# Substitutions in a Nanobody Directed at the Adapter Protein ClpS

The target is ClpS, the ATP-dependent Clp protease adapter protein, from the Rhizobium/Agrobacterium group. In bacteria, ClpS delivers certain substrates to the Clp protease for degradation. The chain modeled here may be one domain of the protein.

Target sequence: MSENDTTIKPKTKTRPKLARPKLYKVILLNDDYTPREFVILVLKAVFHMSEETGYRMMMTAHKLGVCVVVVCARDIAETKAKEATDLGKQAGFPLMFTTEPEE

The site combines helical residues, among them Glu37, Phe38, Leu41, Lys44, Leu87 and Gln90, with loop residues Pro35, Gly92 and Phe93. It is therefore largely apolar, with a negative charge at Glu37 and a positive one at Lys44.

The binder is a nanobody, a single antibody domain that recognizes its target mainly through three loops, CDR1 to CDR3. Residues are numbered sequentially along each chain as shown.

Starting nanobody: QVQLVESGGGLVQPGGSLRLSCAASRSIFSIDFMGWYRQAPGKERESVASHFLSGSTHYADSVKGRFTISRDNAKNTVYLQMNSLKPEDTAVYYCTTLSVSSGALSWGQGTQVTVSS

In the starting model, CDR1 residues Asp32 and Phe33 and CDR3 residue Leu98 lie against target Leu41. CDR2 places Phe52 against Pro35, Glu37 and Phe38, while Ser54, Ser56 and His58 hydrogen-bond to Glu37. Leu105, late in CDR3, covers target Gln90 and Ala91.

Structures and outcomes alike are computed from models of the complex, not measured, and whether any of these designs binds in reality is unknown. Each round tests one or two substitutions in the current lead, and a variant replaces that lead only if its prediction is better.

## 1. Ser50→Thr / Phe52→Val

Both substitutions fall in CDR2. Predicted affinity falls, and the starting design remains the current lead. Phe52 touches target Pro35, Glu37 and Phe38; Val52 keeps the last two but loses Pro35. Residue 50 stays at the margin, near target Phe93, with either side chain. A likely reason is that the smaller valine covers less apolar surface than the phenylalanine ring, though the paired design leaves the share of each substitution open.

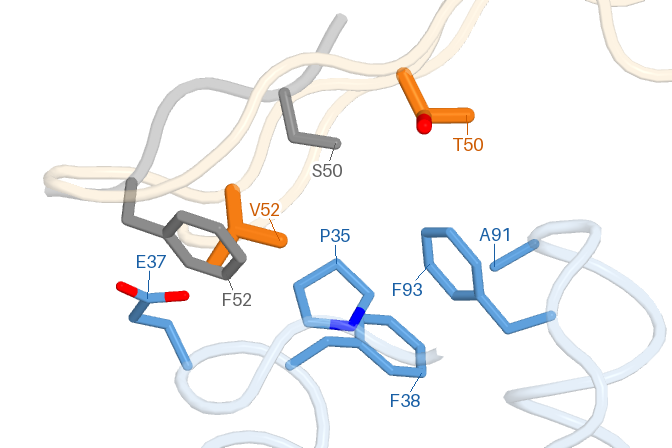
Ser50→Thr and Phe52→Val, with the old side chains in gray, the new ones in orange and target residues Pro35, Glu37, Phe38, Ala91 and Phe93 in blue. Only one of the repeated predictions is pictured each time, with dashes for its possible hydrogen bonds; the text counts only contacts that most of the models share.

## 2. Ser30→Asp / Ala104→Val

This round pairs a CDR1 substitution with one in CDR3. The variant is a better predicted binder and becomes the current lead, carrying Asp30 and Val104. The contacts explain little of this. Residue 30 has no steady contact with the target before or after, and residue 104 only grazes target Leu87 in both models. Valine does offer more apolar surface than alanine beside that leucine, but the gain cannot be assigned to either substitution.

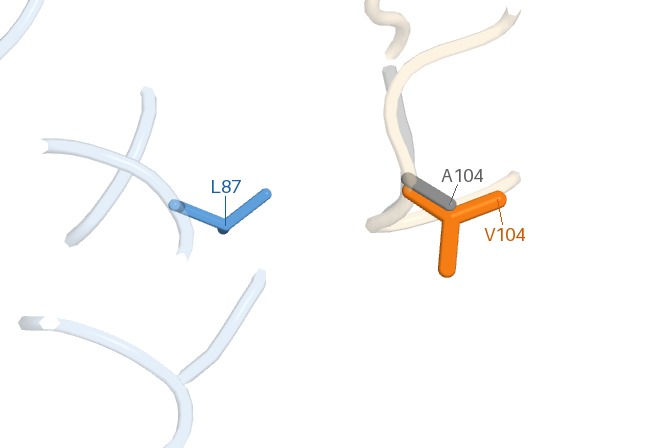
Ala104→Val beside target residue Leu87.

## 3. Ser56→Thr / Gly103→Arg

One substitution is in CDR2, the other in CDR3. The variant underperforms the current lead in silico and is set aside. Thr56 keeps the hydrogen bond to target Glu37 that Ser56 makes, and adds contact with the same residue. Arg103 reaches target Ala45 and forms a salt bridge with Glu83, but also comes close to Lys80. Repulsion between these two positive charges may offset part of what the salt bridge offers; the pairing prevents a firmer conclusion.

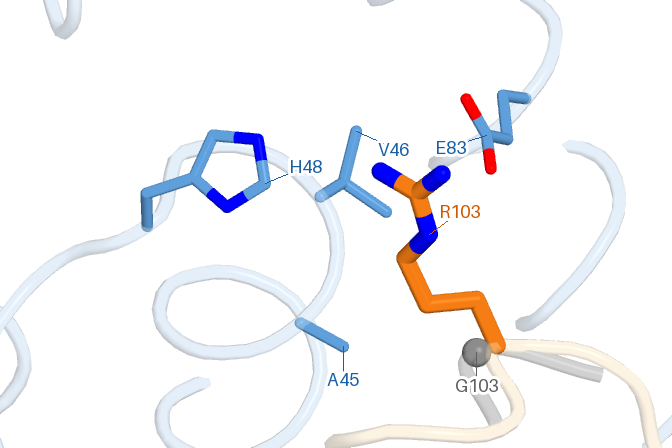
Gly103→Arg, with target residues Ala45, Val46, His48 and Glu83.

## 4. Asp32→Tyr

Here a small, charged CDR1 residue gives way to a large aromatic one. Predicted affinity falls sharply, and Asp32 stays. In the current lead, Asp32 rests against target Leu41. With Tyr32 the model no longer settles on a reliable placement, so no new contacts can be compared. The space beside Leu41 is perhaps too tight for the bulkier ring.

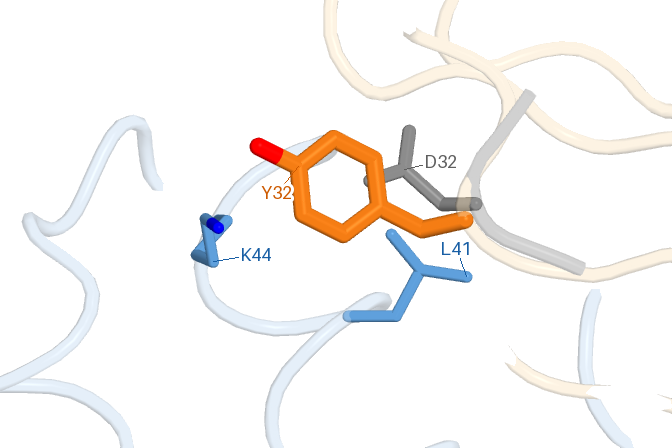
Asp32→Tyr, with target residues Leu41 and Lys44.

## 5. Phe33→Leu / Leu105→Ile

These substitutions exchange apolar side chains for other apolar ones, in CDR1 and CDR3. Even so, the variant is a far poorer predicted binder, and the lead is unchanged. Phe33 contacts target Phe38, Leu41 and Phe93, while Leu105 covers Leu87, Gln90 and Ala91. The variant's pose is too uncertain to show what replaces them. Loss of the aromatic ring at 33 may contribute, but the effects of the two substitutions are not separated.

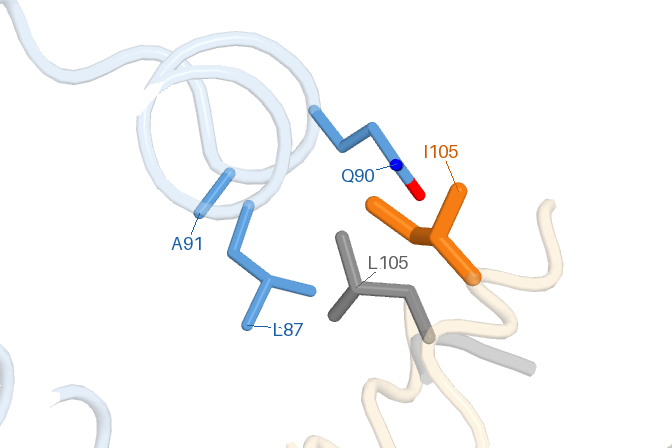
Leu105→Ile, with target residues Leu87, Gln90 and Ala91.

## 6. Val104→Pro

Position 104 is tested again, this time alone. Proline there makes the design a much poorer predicted binder, so Val104 is retained. The direct contacts are slight in both cases: Val104 grazes target Leu87, and Pro104 grazes Gln90 instead. So small a change hardly accounts for so large a fall. Proline restricts the backbone, and a disturbed CDR3 shape is a plausible cause.

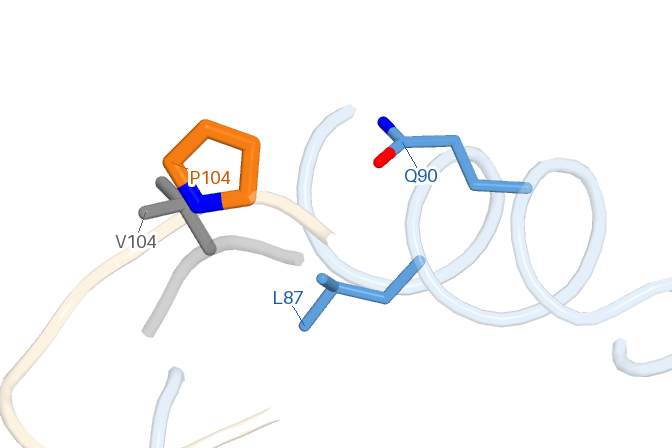
Val104→Pro, with target residues Leu87 and Gln90.

## 7. Ser50→Leu / Leu105→Val

CDR2 receives a larger apolar side chain and CDR3 a smaller one. Predicted affinity drops steeply, and neither substitution is kept. Ser50 has only marginal contact with target Phe93, whereas Leu105 lies against Leu87, Gln90 and Ala91. No dependable pose emerges for the variant. Valine's shorter side chain might cover this patch less well, but bulk at position 50 could equally be at fault.

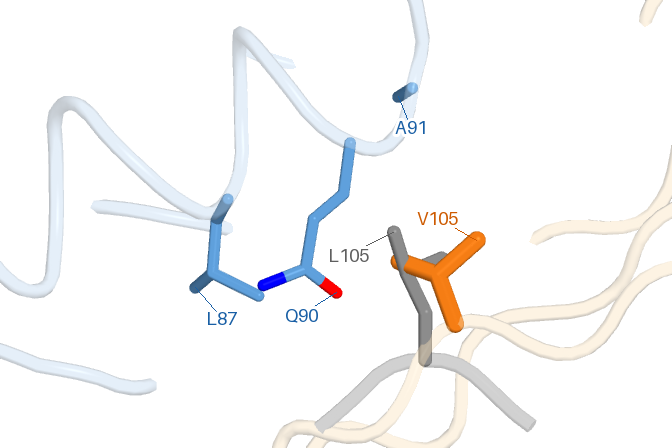
Leu105→Val, with target residues Leu87, Gln90 and Ala91.

## 8. Leu105→Trp

A large aromatic residue now replaces Leu105 on its own. The variant underperforms the current lead by a wide margin in silico, and Leu105 remains. Trp105 is not short of contacts: it touches target Phe38, Gln90 and Ala91 and hydrogen-bonds to Gln90. It loses Leu87, however, and elsewhere Leu98 loses Leu41 while Val100 gains Ala45. The bulk of tryptophan may displace its neighbors in CDR3.

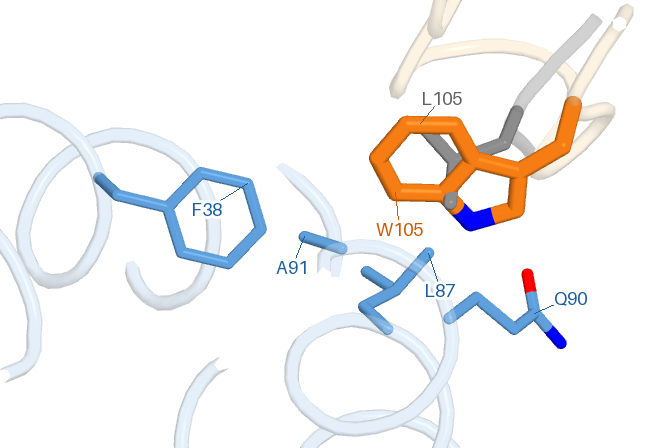
Leu105→Trp, with target residues Phe38, Leu87, Gln90 and Ala91.

## 9. His58→Ile / Leu105→Gln

His58, in CDR2, becomes apolar, while Leu105 becomes polar. The result is a far poorer predicted binder, and the lead stands. In that lead, His58 sits against target Pro35 and Leu105 against Leu87, Gln90 and Ala91. The variant has no trustworthy pose, so its contacts offer no explanation, and the fall cannot be divided between the two positions.

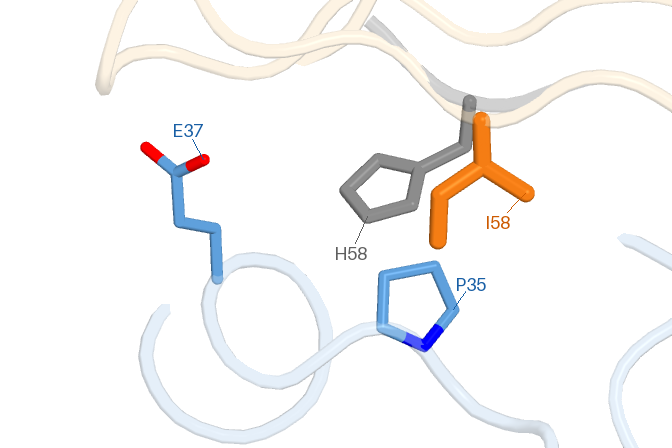
His58→Ile laid onto the earlier design's pose, with target residues Pro35 and Glu37.

## 10. Leu98→Phe / Val100→Phe

Two CDR3 residues become phenylalanine together. Predicted affinity falls sharply, and both original residues stay. Leu98 contacts target Phe38, Leu41 and Leu87; Val100 contacts Leu41 and the Lys44 side chain. The model finds no firm placement for the variant. Two added rings may be too much bulk for this stretch, although the round does not show whether one alone would be tolerated.

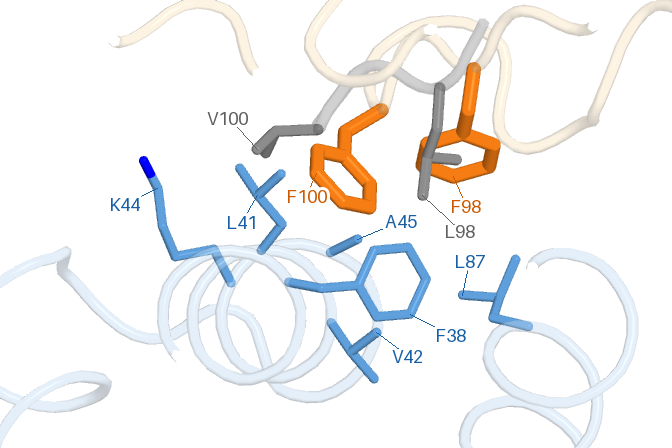
Leu98→Phe and Val100→Phe, with target residues Phe38, Leu41, Val42, Lys44, Ala45 and Leu87.

## 11. Phe52→Thr / Leu98→Trp

CDR2 loses an aromatic ring as CDR3 gains a larger one. This variant, too, is a much poorer predicted binder, and it is not carried forward. Phe52 lies over target Pro35, Glu37 and Phe38, and Leu98 over Phe38, Leu41 and Leu87. With the new pose unresolved, the likeliest inference is that the small, polar threonine cannot replace the apolar cover of Phe52. Trp98 may also contribute.

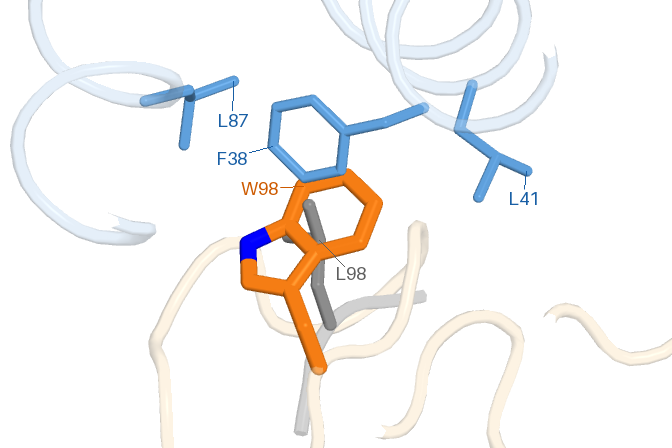
Leu98→Trp, with target residues Phe38, Leu41 and Leu87.

## 12. Ser54→Ala / Gly103→Val

A CDR2 hydroxyl is removed and a CDR3 glycine gains a side chain. Predicted affinity falls, leaving the lead in place. Ser54 hydrogen-bonds to target Glu37; Ala54 cannot, and has no steady contact. Val103, by contrast, gains contact with target Ala45, which glycine only skims. The lost hydrogen bond is a reasonable explanation, though Val103 cannot be excluded as a cause.

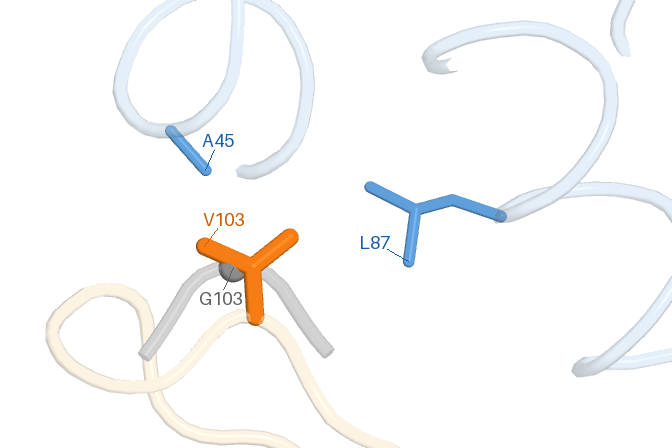
Gly103→Val, with target residues Ala45 and Leu87.

## 13. Asp32→Phe

Position 32 is revisited with an aromatic residue that lacks tyrosine's hydroxyl. The variant performs far worse than the lead in silico, so Asp32 is kept once more. Its contact with target Leu41 has no reliable counterpart in the new model. Since Tyr32 fared similarly, the shared features, a bulky ring and the loss of aspartate's negative charge, are the more likely source of trouble.

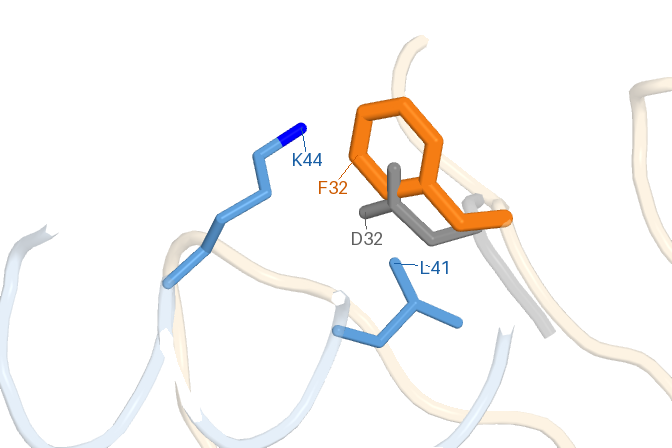
Asp32→Phe, with target residues Leu41 and Lys44.

## 14. Phe52→His / Ser56→Lys

Both substitutions lie in CDR2, near target Glu37. Predicted affinity falls steeply, and the lead does not change. Phe52 contacts Pro35, Glu37 and Phe38, and Ser56 hydrogen-bonds to Glu37. Lysine could in principle attract that negative charge, but the model gives no confident position in which it does. Histidine is more polar than phenylalanine and may suit the apolar surroundings less well; the two effects remain entangled.

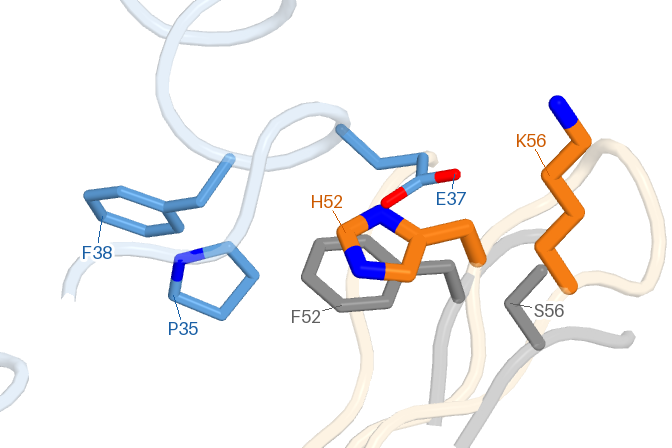
Phe52→His and Ser56→Lys, with target residues Pro35, Glu37 and Phe38.

## 15. Leu98→Phe

Phenylalanine returns at position 98, now with Val100 left in place. The variant outperforms the current lead in silico and replaces it. Phe98 keeps target Leu41 and Leu87 and exchanges Phe38 for Ala45. Around it, Phe52 gains Leu41 and Val100 gains Ala45, while Phe33 loses Leu41. The larger aromatic surface probably suits this apolar patch. Set beside round 10, the result places the earlier fall on the addition of Phe100.

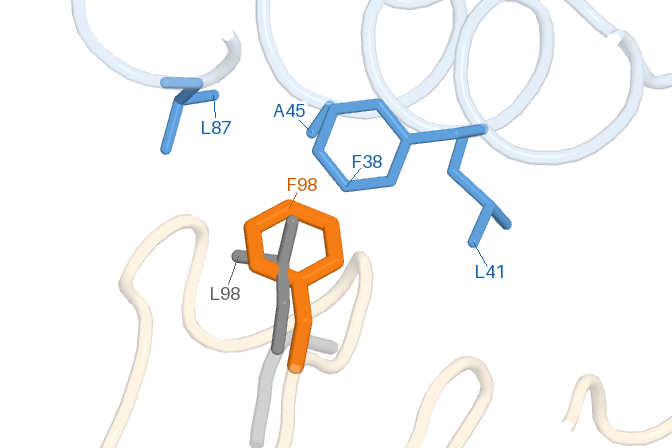
Leu98→Phe, with target residues Phe38, Leu41, Ala45 and Leu87.

## 16. Phe33→Tyr / Leu105→Asn

CDR1 gains a hydroxyl, and CDR3 exchanges an apolar side chain for a polar one. Predicted affinity rises, and the variant becomes the current lead. Tyr33 keeps target Phe38 and adds Phe93. Asn105 gives up Ala91 but hydrogen-bonds to Gln90 and to the backbone of Leu87. Nearby, Arg45 and Trp107 gain contact with Gln90, and Ser47 forms a backbone-to-backbone hydrogen bond with Gly92, while Tyr37 loses its hydrogen bond to the backbone of Ala91. Asparagine's polar group plausibly suits this edge, but credit is shared with Tyr33.

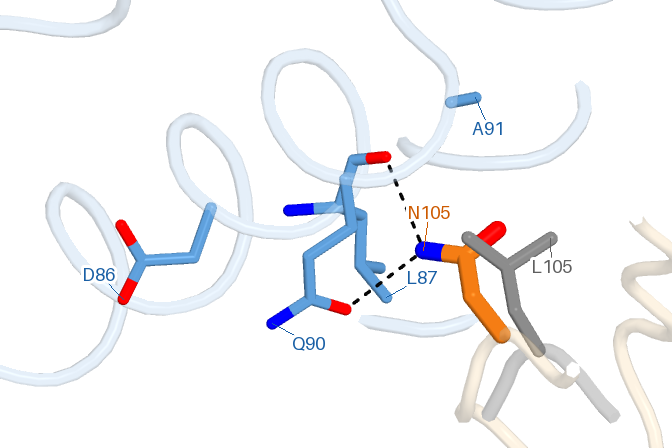
Leu105→Asn, with target residues Asp86, Leu87, Gln90 and Ala91.

## The Final Design

The best design overall is the variant from round 16. It carries Asp30, Tyr33, Phe98, Val104 and Asn105, and is a far better predicted binder than the starting nanobody.

Final nanobody: QVQLVESGGGLVQPGGSLRLSCAASRSIFDIDYMGWYRQAPGKERESVASHFLSGSTHYADSVKGRFTISRDNAKNTVYLQMNSLKPEDTAVYYCTTFSVSSGVNSWGQGTQVTVSS

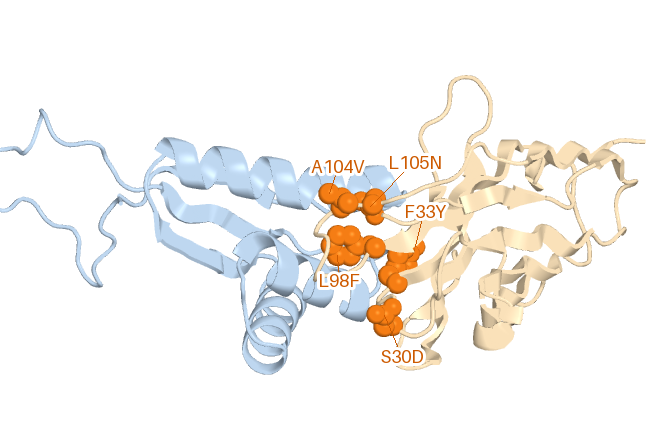
The whole final complex, with the target in pale blue, the binder in pale orange and the side chains that differ from the start as orange spheres.

## What This Target Wants from a Binder

The predictions favor an apolar center framed by polar contacts. At position 98, phenylalanine suits the patch formed by target Leu41, Ala45 and Leu87, provided that Val100 beside it stays small. Position 52 also appears to need phenylalanine: valine, threonine and histidine all accompany losses, though always with a second substitution. At position 33 an aromatic residue seems preferable, with tyrosine present in the best design and leucine in a failed pair.

Around target Glu37, the predictions favor keeping the small hydroxyl residues Ser54 and Ser56, which hydrogen-bond to it, though neither was tested alone. At position 105, asparagine succeeds alongside Tyr33. Tryptophan fails there by itself, and isoleucine, valine and glutamine fail in pairs, so a polar residue is not sufficient merely by being polar.

Some changes are best avoided: a large aromatic ring at position 32, where aspartate is favored, and proline at 104. Arginine and valine at 103 also accompany poorer predictions, which makes glycine the cautious choice.